A phenylalanine sits on one strand of riboflavin kinase from a Candidatus Bathyarchaeota archaeon, with an isoleucine in the loop just beyond it. This protein is our target, and a 93-residue minibinder is modelled against that greasy patch. Every structure and binding outcome here is a prediction, with no experiment behind it.

Target: MAERTEISRAQNNSRTFGFNCRCIVIMKRIQLEGLVFAGEGGGKKFLELPWVKRQITEKLGFTPYPGTLNLKLVGESRKRRKLLGKTPAEKICPAKDYCSGALFKAFIDILECGIVIPDVPDYPNDLLEVISSVNLRKTLLLKDGDKVTITVSL

Starting binder: GSDSDLEDKVEFEFLENGNVRAIWSTREIRTDDDGTTRVTDRRAEVPNEILAAVVNDDHAEMFRLYQAYKDAGDDALADALLAVFEAYRAIQQ

Here is the predicted structure of the unmutated complex.
């Protein structure tokens, strides 16, 4: 029988002809919970670098707003955070004098986000730095101390 | 504490008349510190309002629907909307 999965896009103007197309998508995800806190501001300069913006755009599909939402993980989320270290991830390939970083696609509610994890030994294991195409604090009306649940695509 | 993993599945069916249907299912496996596991399964046919918003890439409608579901306490529909949105984008890549 038909074992192939074919995708008909809406812009194909319903010209799919002679068959129904089935497509199955399976996604593994974890949910992490953290508290918003103020960072040191270094993420803005990093995200403004053209080679960083280009790689994030290519790998996550959005151009980052120059700023991060910083989350301090709580409870069992600190344990679940370890899965990101063991999961293959997209990478930001560094320019001279920079470290590499892992990228994960994520969501806060329906808002597309990304997580950047620098490859440095001192990076706190209860910290998530979250990026998006928008200012997350302003868009989600978040203040320091607010609890946020982020869903990370593995 | 406990650990949890989520596995979402979205099954799309693209019909000859140009309509789309989808079934969303999710499995959460939570493991407590004592080794006890609990499995929670949820399954729903995706409402046409979600499919229309996602297929048309109507982000304003997706935000409106998501907030309406959360306000009504319908977490399953909110989760389904997110899963369908992510799954549909994966198909388009």
């Amino acid at each position: 029988m038909a074992e192939r999965t074919e995708i008909s896009r809406a812009q194909n103007n319903s010209r799919t002809f002679g068959f129904n197309c089935r497509c199955i998508v399976i996604m593994k995800r974890i949910q992490l919970e953290g508290l918003v806190f103020a960072g040191e501001g270094g993420g803005k300069k990093f995200l403004e670098l053209p080679w960083v913006k280009r790689q994030i755009t290519e790998k996550l599909g959005f151009t980052p707003y120059p700023g991060t939402l910083n989350l301090k993980l709580v409870g069992e989320s600190r344990k679940r955070r370890k899965l990101l270290g063991k999961t293959p991830a997209e990478k930001i390939c560094p320019a001279k004098d920079y470290c590499s970083g892992a990228l994960f696609k994520a969501f806060i509610d329906i808002l597309e986000c990304g997580i950047v994890i620098p490859d440095v030994p001192d990076y706190p294991n209860d910290l998530l730095e979250v990026i998006s195409s928008v200012n997350l604090r302003k868009t989600l009306l978040l203040k320091d101390g607010d609890k946020v649940t982020i869903t990370v695509s593995l | 504490g406990s650990d949890s993993d989520l596995e979402d599945k979205v099954e799309f069916e693209f019909l000859e008349n140009g309509n789309v249907r989808a079934i969303w299912s999710t499995r959460e496996i939570r493991t407590d510190d004592d080794g006890t596991t609990r499995v929670t399964d949820r399954r729903a046919e995706v409402p046409n309002e979600i499919l229309a918003a996602v297929v048309n890439d109507d982000h304003a409608e997706m935000f409106r629907l998501y907030q309406a579901y959360k306000d009504a306490g319908d977490d399953a529909l909110a989760d389904a909307l997110l899963a369908v949105f992510e799954a549909y984008r994966a198909i388009q890549q």

The binder's first strand pairs, backbone to backbone, with the target's strand from C21 to R29. Its second and third helices cover the target's F107 and I110, which have the charged K105, D109 and E112 nearby. Each trial mutates the best binder so far, called the parent.

The first trial is F63→V, in the second helix, where the phenylalanine rests against the target's I110 and L111. Predicted affinity stays flat, and the parent is kept. Valine still reaches I110 but not L111, which suggests that the ring's extra reach adds little.

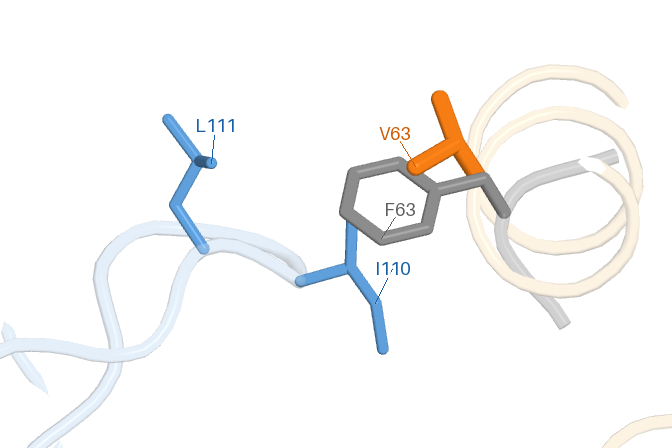
F63→V beside the target's I110 and L111, with the old side chain gray, the new one orange and target residues blue. Each close-up shows one of several predicted models, with close polar atoms joined by dashes; some don't hold up in repeat predictions, and the text doesn't count them.

Next come E11→I and Y66→R. On the first strand, E11 lies against the target's I24, while Y66, in the second helix, covers its D109 and I110. Against the parent, the variant ties on predicted affinity and is set aside. Isoleucine adds contact with the target's R22, and arginine trades the ring's packing for a salt bridge to D109. Gains and losses may cancel.

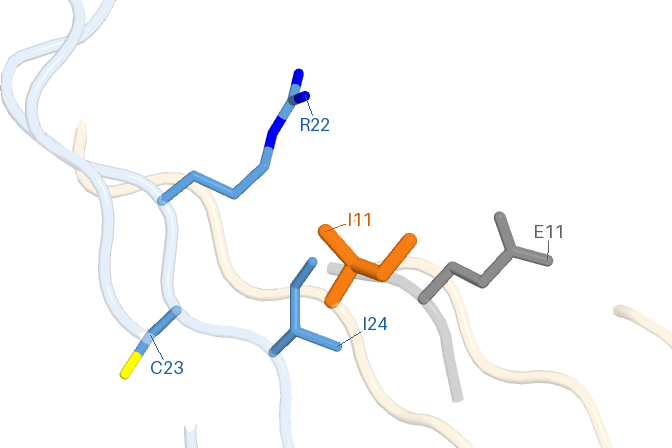
E11→I with the target's R22, C23 and I24.

L6→I is paired with H59→R. L6 hydrogen-bonds through its backbone to the target's R29 and leans on R29 and Q31; H59, in the second helix, has no steady contact. The predicted effect on binding is favorable, and this becomes the parent. Isoleucine keeps the leucine's contacts, while arginine forms a salt bridge with the target's E112. That bridge is the more obvious explanation, but isoleucine also suits strands, and the two mutations are not tested apart.

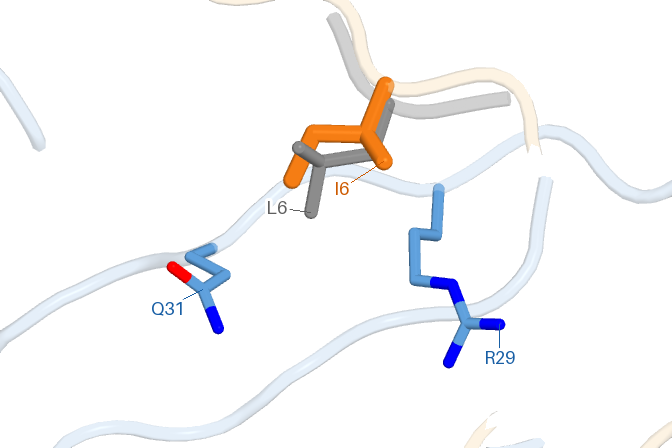
L6→I next to the target's R29 and Q31.

L82→Y alters a third-helix leucine nestled against the target's F107, I110 and T151. The variant is predicted to bind worse and is dropped. Tyrosine reaches the target's R29 and hydrogen-bonds to S153, but lets go of I110, as does the binder's neighboring L81. The ring is probably too bulky to sit on this patch as leucine does.

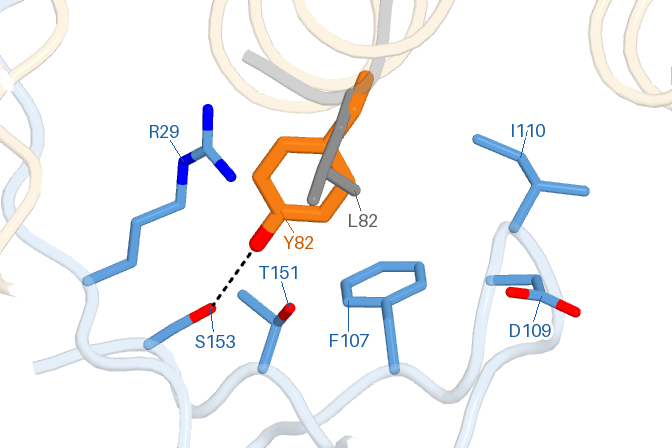
L82→Y among the target's R29, F107, I110, T151 and S153.

E86→Q removes a charge from the third helix. The glutamate touches the target's M27 and F107, hydrogen-bonds to S153 and forms a salt bridge with R29. Carrying glutamine, the binder is predicted to be no different from the parent, which stays. Only the salt bridge is missing from this residue's contacts, so its charge seems dispensable.

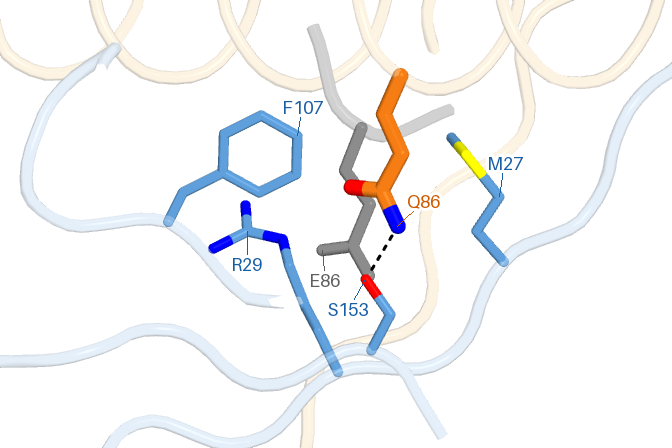
E86→Q with the target's M27, R29, F107 and S153.

One turn along is R89→Q. The arginine forms a salt bridge with the target's E112 but also sits near its positively charged K105. Predicted binding improves, and the mutation is carried forward. Glutamine hydrogen-bonds to E112 without bringing a positive charge close to K105. With the binder's R59 already pairing with E112, a neutral side chain plausibly fits better between these opposite charges.

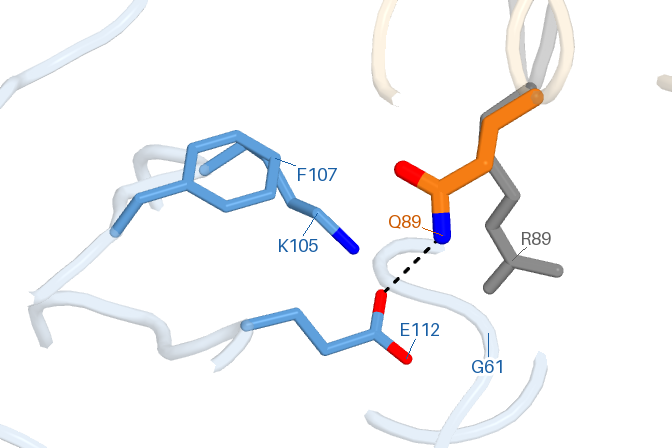
R89→Q near the target's K105, F107 and E112.

F12→L and F14→D both fall on the first strand. The phenylalanines make backbone hydrogen bonds to the target's C23 and C21 respectively, and F14 also lies against C21. Predicted affinity goes down, so neither is kept. L12 holds its backbone bond, but D14 leaves C21 and touches the target's F19, and the binder's E16 loses its bond to N20. Aspartate is a poor strand former and may fray this end of the pairing, though the leucine could share the blame.

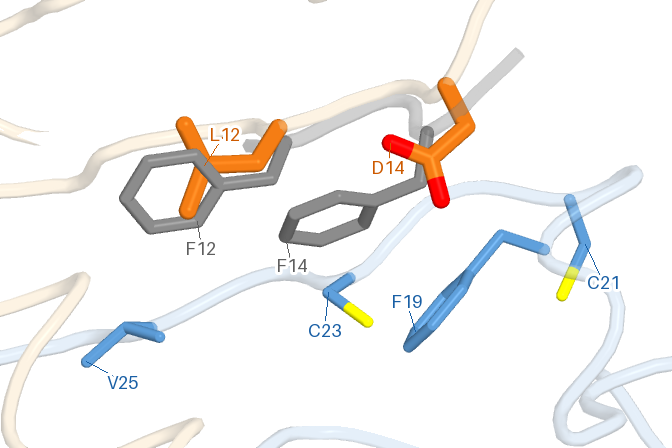
F12→L and F14→D along the target's F19, C21, C23 and V25.

The next trial combines D3→A and L82→P. D3 touches the target's E76 and forms a salt bridge with R80; L82 sits on its F107, I110 and T151. This variant wins on predicted affinity and becomes the parent. Alanine stays against E76, the binder's S2 gains backbone hydrogen bonds to the target's E33 and S77, and proline keeps F107 and I110. Removing an acid beside E76 may let the chain's tip settle, although proline's share cannot be separated out.

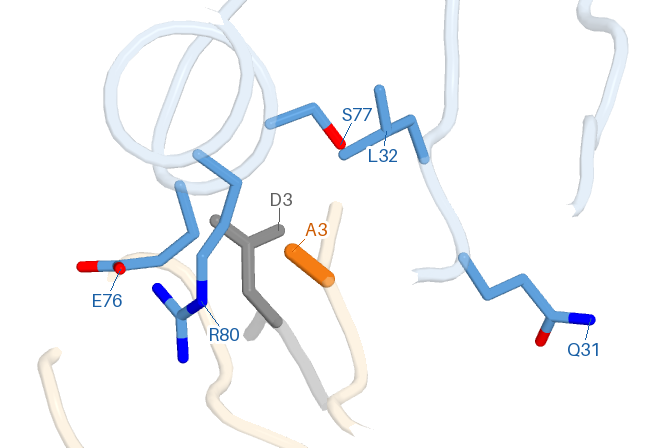
D3→A with the target's Q31, E76, S77 and R80.

P82→L restores the leucine, alongside A87→P. P82 touches the target's F107 and I110, and A87, also in the third helix, touches its V25 and M27. The computed effect on binding is neutral, leaving the parent in place. Leucine regains T151, and the new proline keeps alanine's partners. This hints that proline at 82 is not essential to the earlier gain, though the second mutation clouds the comparison.

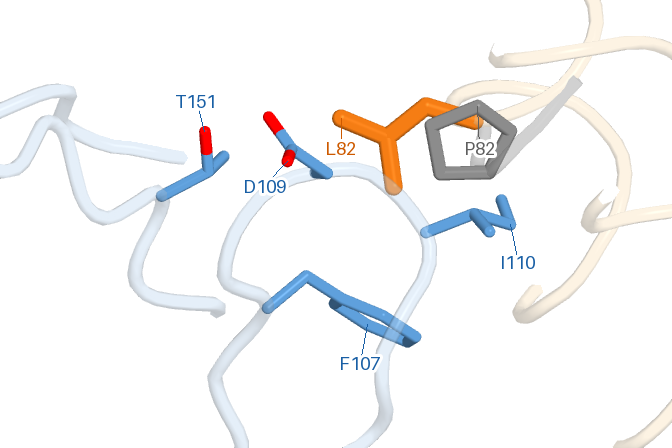
P82→L against the target's F107, D109, I110 and T151.

A3→R comes with L81→W. A3 touches the target's E76, and L81, in the third helix, touches its I110. The variant is predicted to bind far worse and is discarded. Arginine lies against both E76 and R80, the binder's S2 loses its bonds to the target's E33 and S77, and tryptophan still meets I110. A positive charge beside R80 or an oversized ring beside I110 could be responsible, but the contacts do not settle which.

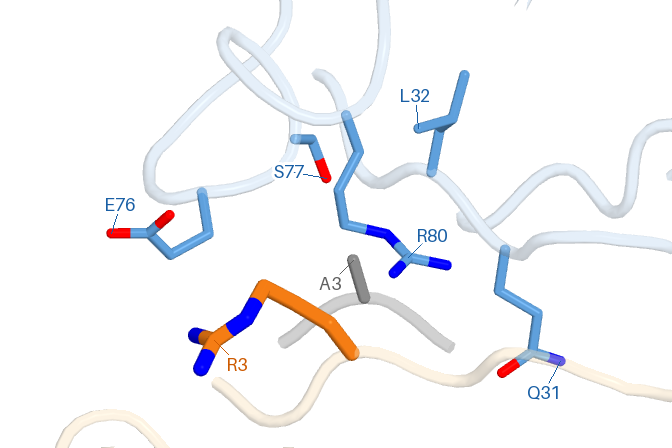
A3→R beside the target's Q31, E76, S77 and R80.

T31→E and D33→Q change the binder's second strand and the loop after it. T31 touches the target's E76 and hydrogen-bonds to R80, while D33 bonds to the backbone of E76. With both mutations, the binder is expected to be no stronger or weaker, and the parent stands. Glutamate gains a salt bridge to R80 but sits near the like-charged E76, and glutamine only grazes G75 and E76. Attraction and repulsion may offset each other.

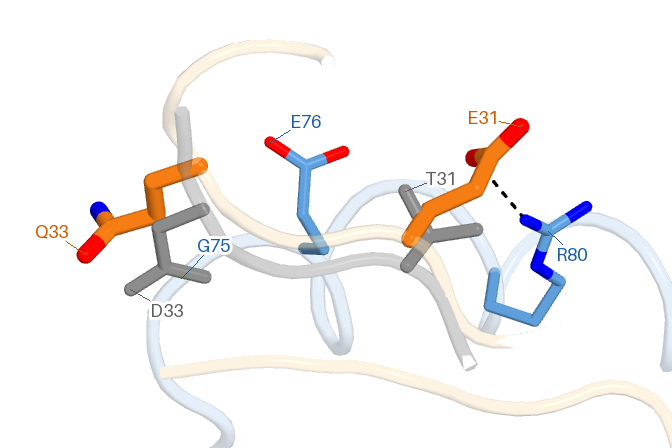
T31→E and D33→Q facing the target's G75, E76 and R80.

Back on the third helix are P82→I and E86→D. P82 rests on the target's F107 and I110; E86 touches its M27 and F107 and bonds to S153. Predicted binding remains comparable, so the pair is not adopted. Isoleucine adds contact with the target's D109, and aspartate adds salt bridges to R29 and K105. Such bridges may earn little where water competes for the charges.

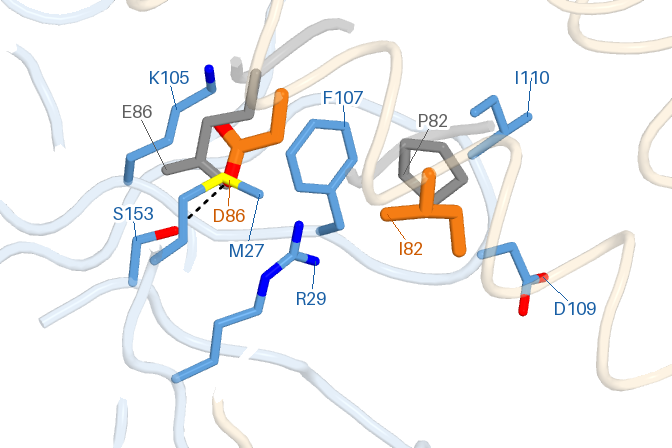
P82→I and E86→D with the target's R29, K105, F107, D109 and I110.

A3→L is tried with D32→E. A3 touches the target's E76, which D32, on the second strand, only brushes. Predicted affinity is level, and the parent is unchanged. Leucine spreads over the target's Q31, E76, S77 and R80, while E32 makes no lasting contact. The binder's S2 loses the same bonds as in the A3→R and L81→W variant, so their loss alone is unlikely to explain that steep fall.

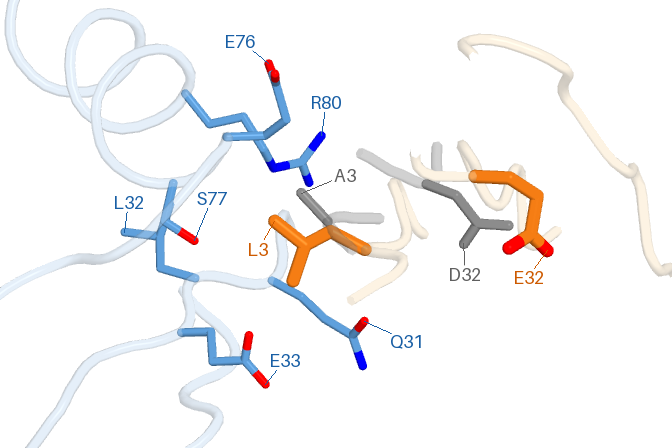
A3→L and D32→E near the target's Q31, E33, E76, S77 and R80.

E7→K and F14→H return to the first strand. E7 lies against the target's I26 and K28, and F14 has backbone and side-chain contact with its C21. The variant ties with the parent on predicted affinity and goes no further. Lysine keeps I26 but leaves K28. Histidine gives up the packing against C21 yet, unlike the earlier aspartate, preserves the backbone bond, suggesting that the pairing matters more than the phenyl ring.

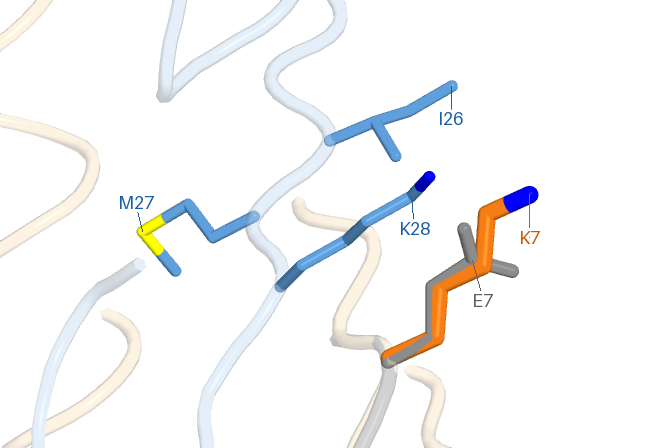
E7→K opposite the target's I26, M27 and K28.

D8→S alters a strand residue that has a backbone bond to the target's M27 and a salt bridge to R29. The modelled effect on binding is neutral, and aspartate stays. Serine keeps the backbone bond and hydrogen-bonds to R29, which is apparently enough.

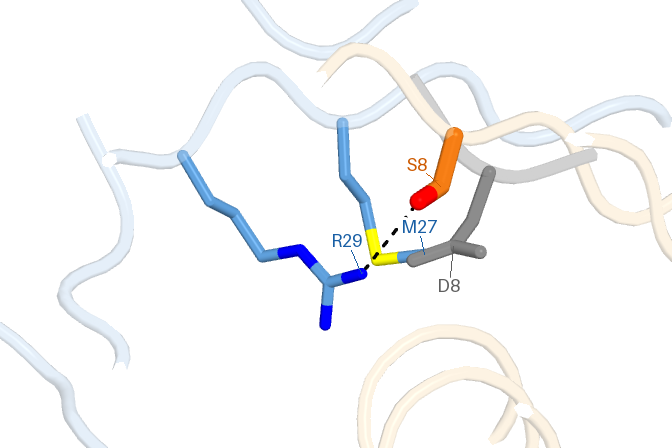
D8→S with the target's M27 and R29.

E28→Q is coupled with E86→M. On the second strand, E28 skims the target's Q31, while E86 touches its M27 and F107 and bonds to S153. The variant is predicted to bind about as well as the parent, which is retained. Q28 remains marginal. Methionine loses the S153 bond but lies against M27, R29 and F107. Contact with M27 and F107 is common to every residue tried at 86 and may be what counts.

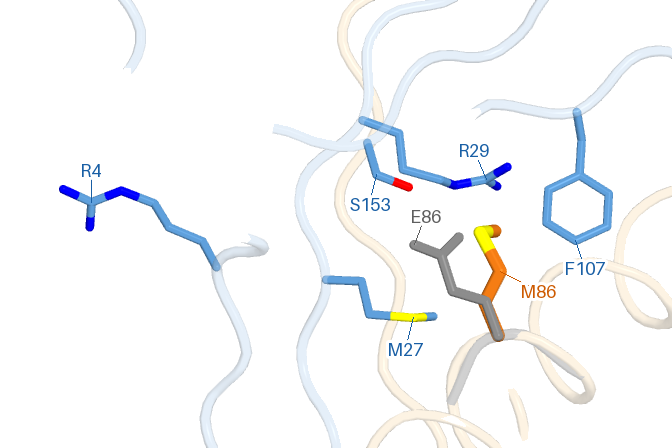
E86→M among the target's M27, R29, F107 and S153.

A87→M enlarges the alanine facing the target's V25 and M27. Carrying methionine, the binder is predicted to match the parent, so alanine stays. The longer side chain also reaches the target's I26, but the binder's I6 and E7 lose touch with Q31 and K28 respectively. The extra packing may be paid for by a small shift of the strand.

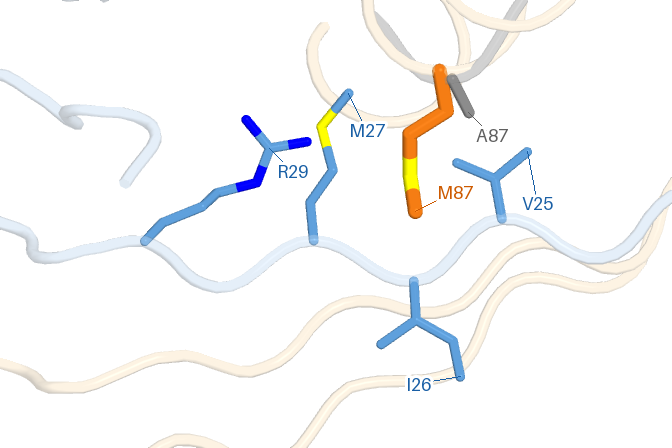
A87→M over the target's V25, I26, M27 and R29.

E16→A sits in the loop after the first strand, where glutamate touches the target's F19 and bonds through its backbone to N20. Predicted binding remains comparable, and the parent is kept. Alanine holds the backbone bond and touches G18 instead, so the acidic side chain seems to contribute little.

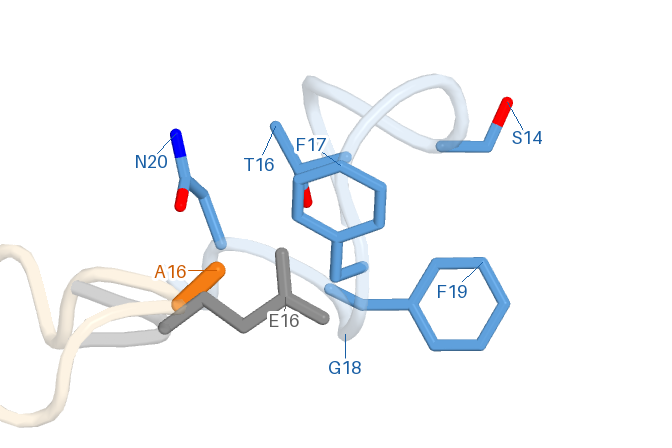
E16→A beside the target's G18, F19 and N20.

The best design overall carries D3→A, L6→I, H59→R, L82→P and R89→Q. It is predicted to bind far better than the starting binder, with a confidently modelled interface.

Final binder: GSASDIEDKVEFEFLENGNVRAIWSTREIRTDDDGTTRVTDRRAEVPNEILAAVVNDDRAEMFRLYQAYKDAGDDALADALPAVFEAYQAIQQ

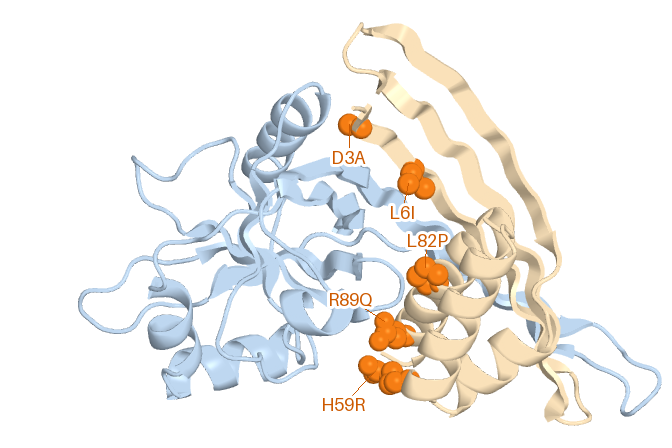
The final complex, with the target pale blue, the binder pale orange and the side chains that differ from the start as orange spheres.

For this target, the predictions favor an unbroken strand pairing, with binder positions 4, 6, 8, 10, 12 and 14 bonded to the target's backbone from Q31 to C21. Several side chains along that strand can vary, but the variant with aspartate at 14 and leucine at 12 loses part of the pairing and is predicted to bind worse.

Over the target's F107 and I110, the predictions favor nonpolar side chains of modest size at 81 and 82, supported by the binder's F63, Y66 and F85. Proline, leucine and isoleucine all appear acceptable at 82. Avoid tyrosine there, and be wary of tryptophan at 81 and arginine at 3, which fare very poorly together. The binder's A87 and I91 supply nonpolar cover for the target's V25, while position 86 accepts acidic, neutral polar or greasy side chains against M27 and F107.

Among the charges, the predictions favor arginine at 59 for the target's E112, neutral glutamine at 89 between E112 and K105, and an uncharged residue at 3 beside E76 and R80. Only the glutamine is tested alone. Where the target places opposite charges side by side, a salt bridge to one can bring repulsion from the other, and a neutral side chain is often the safer choice.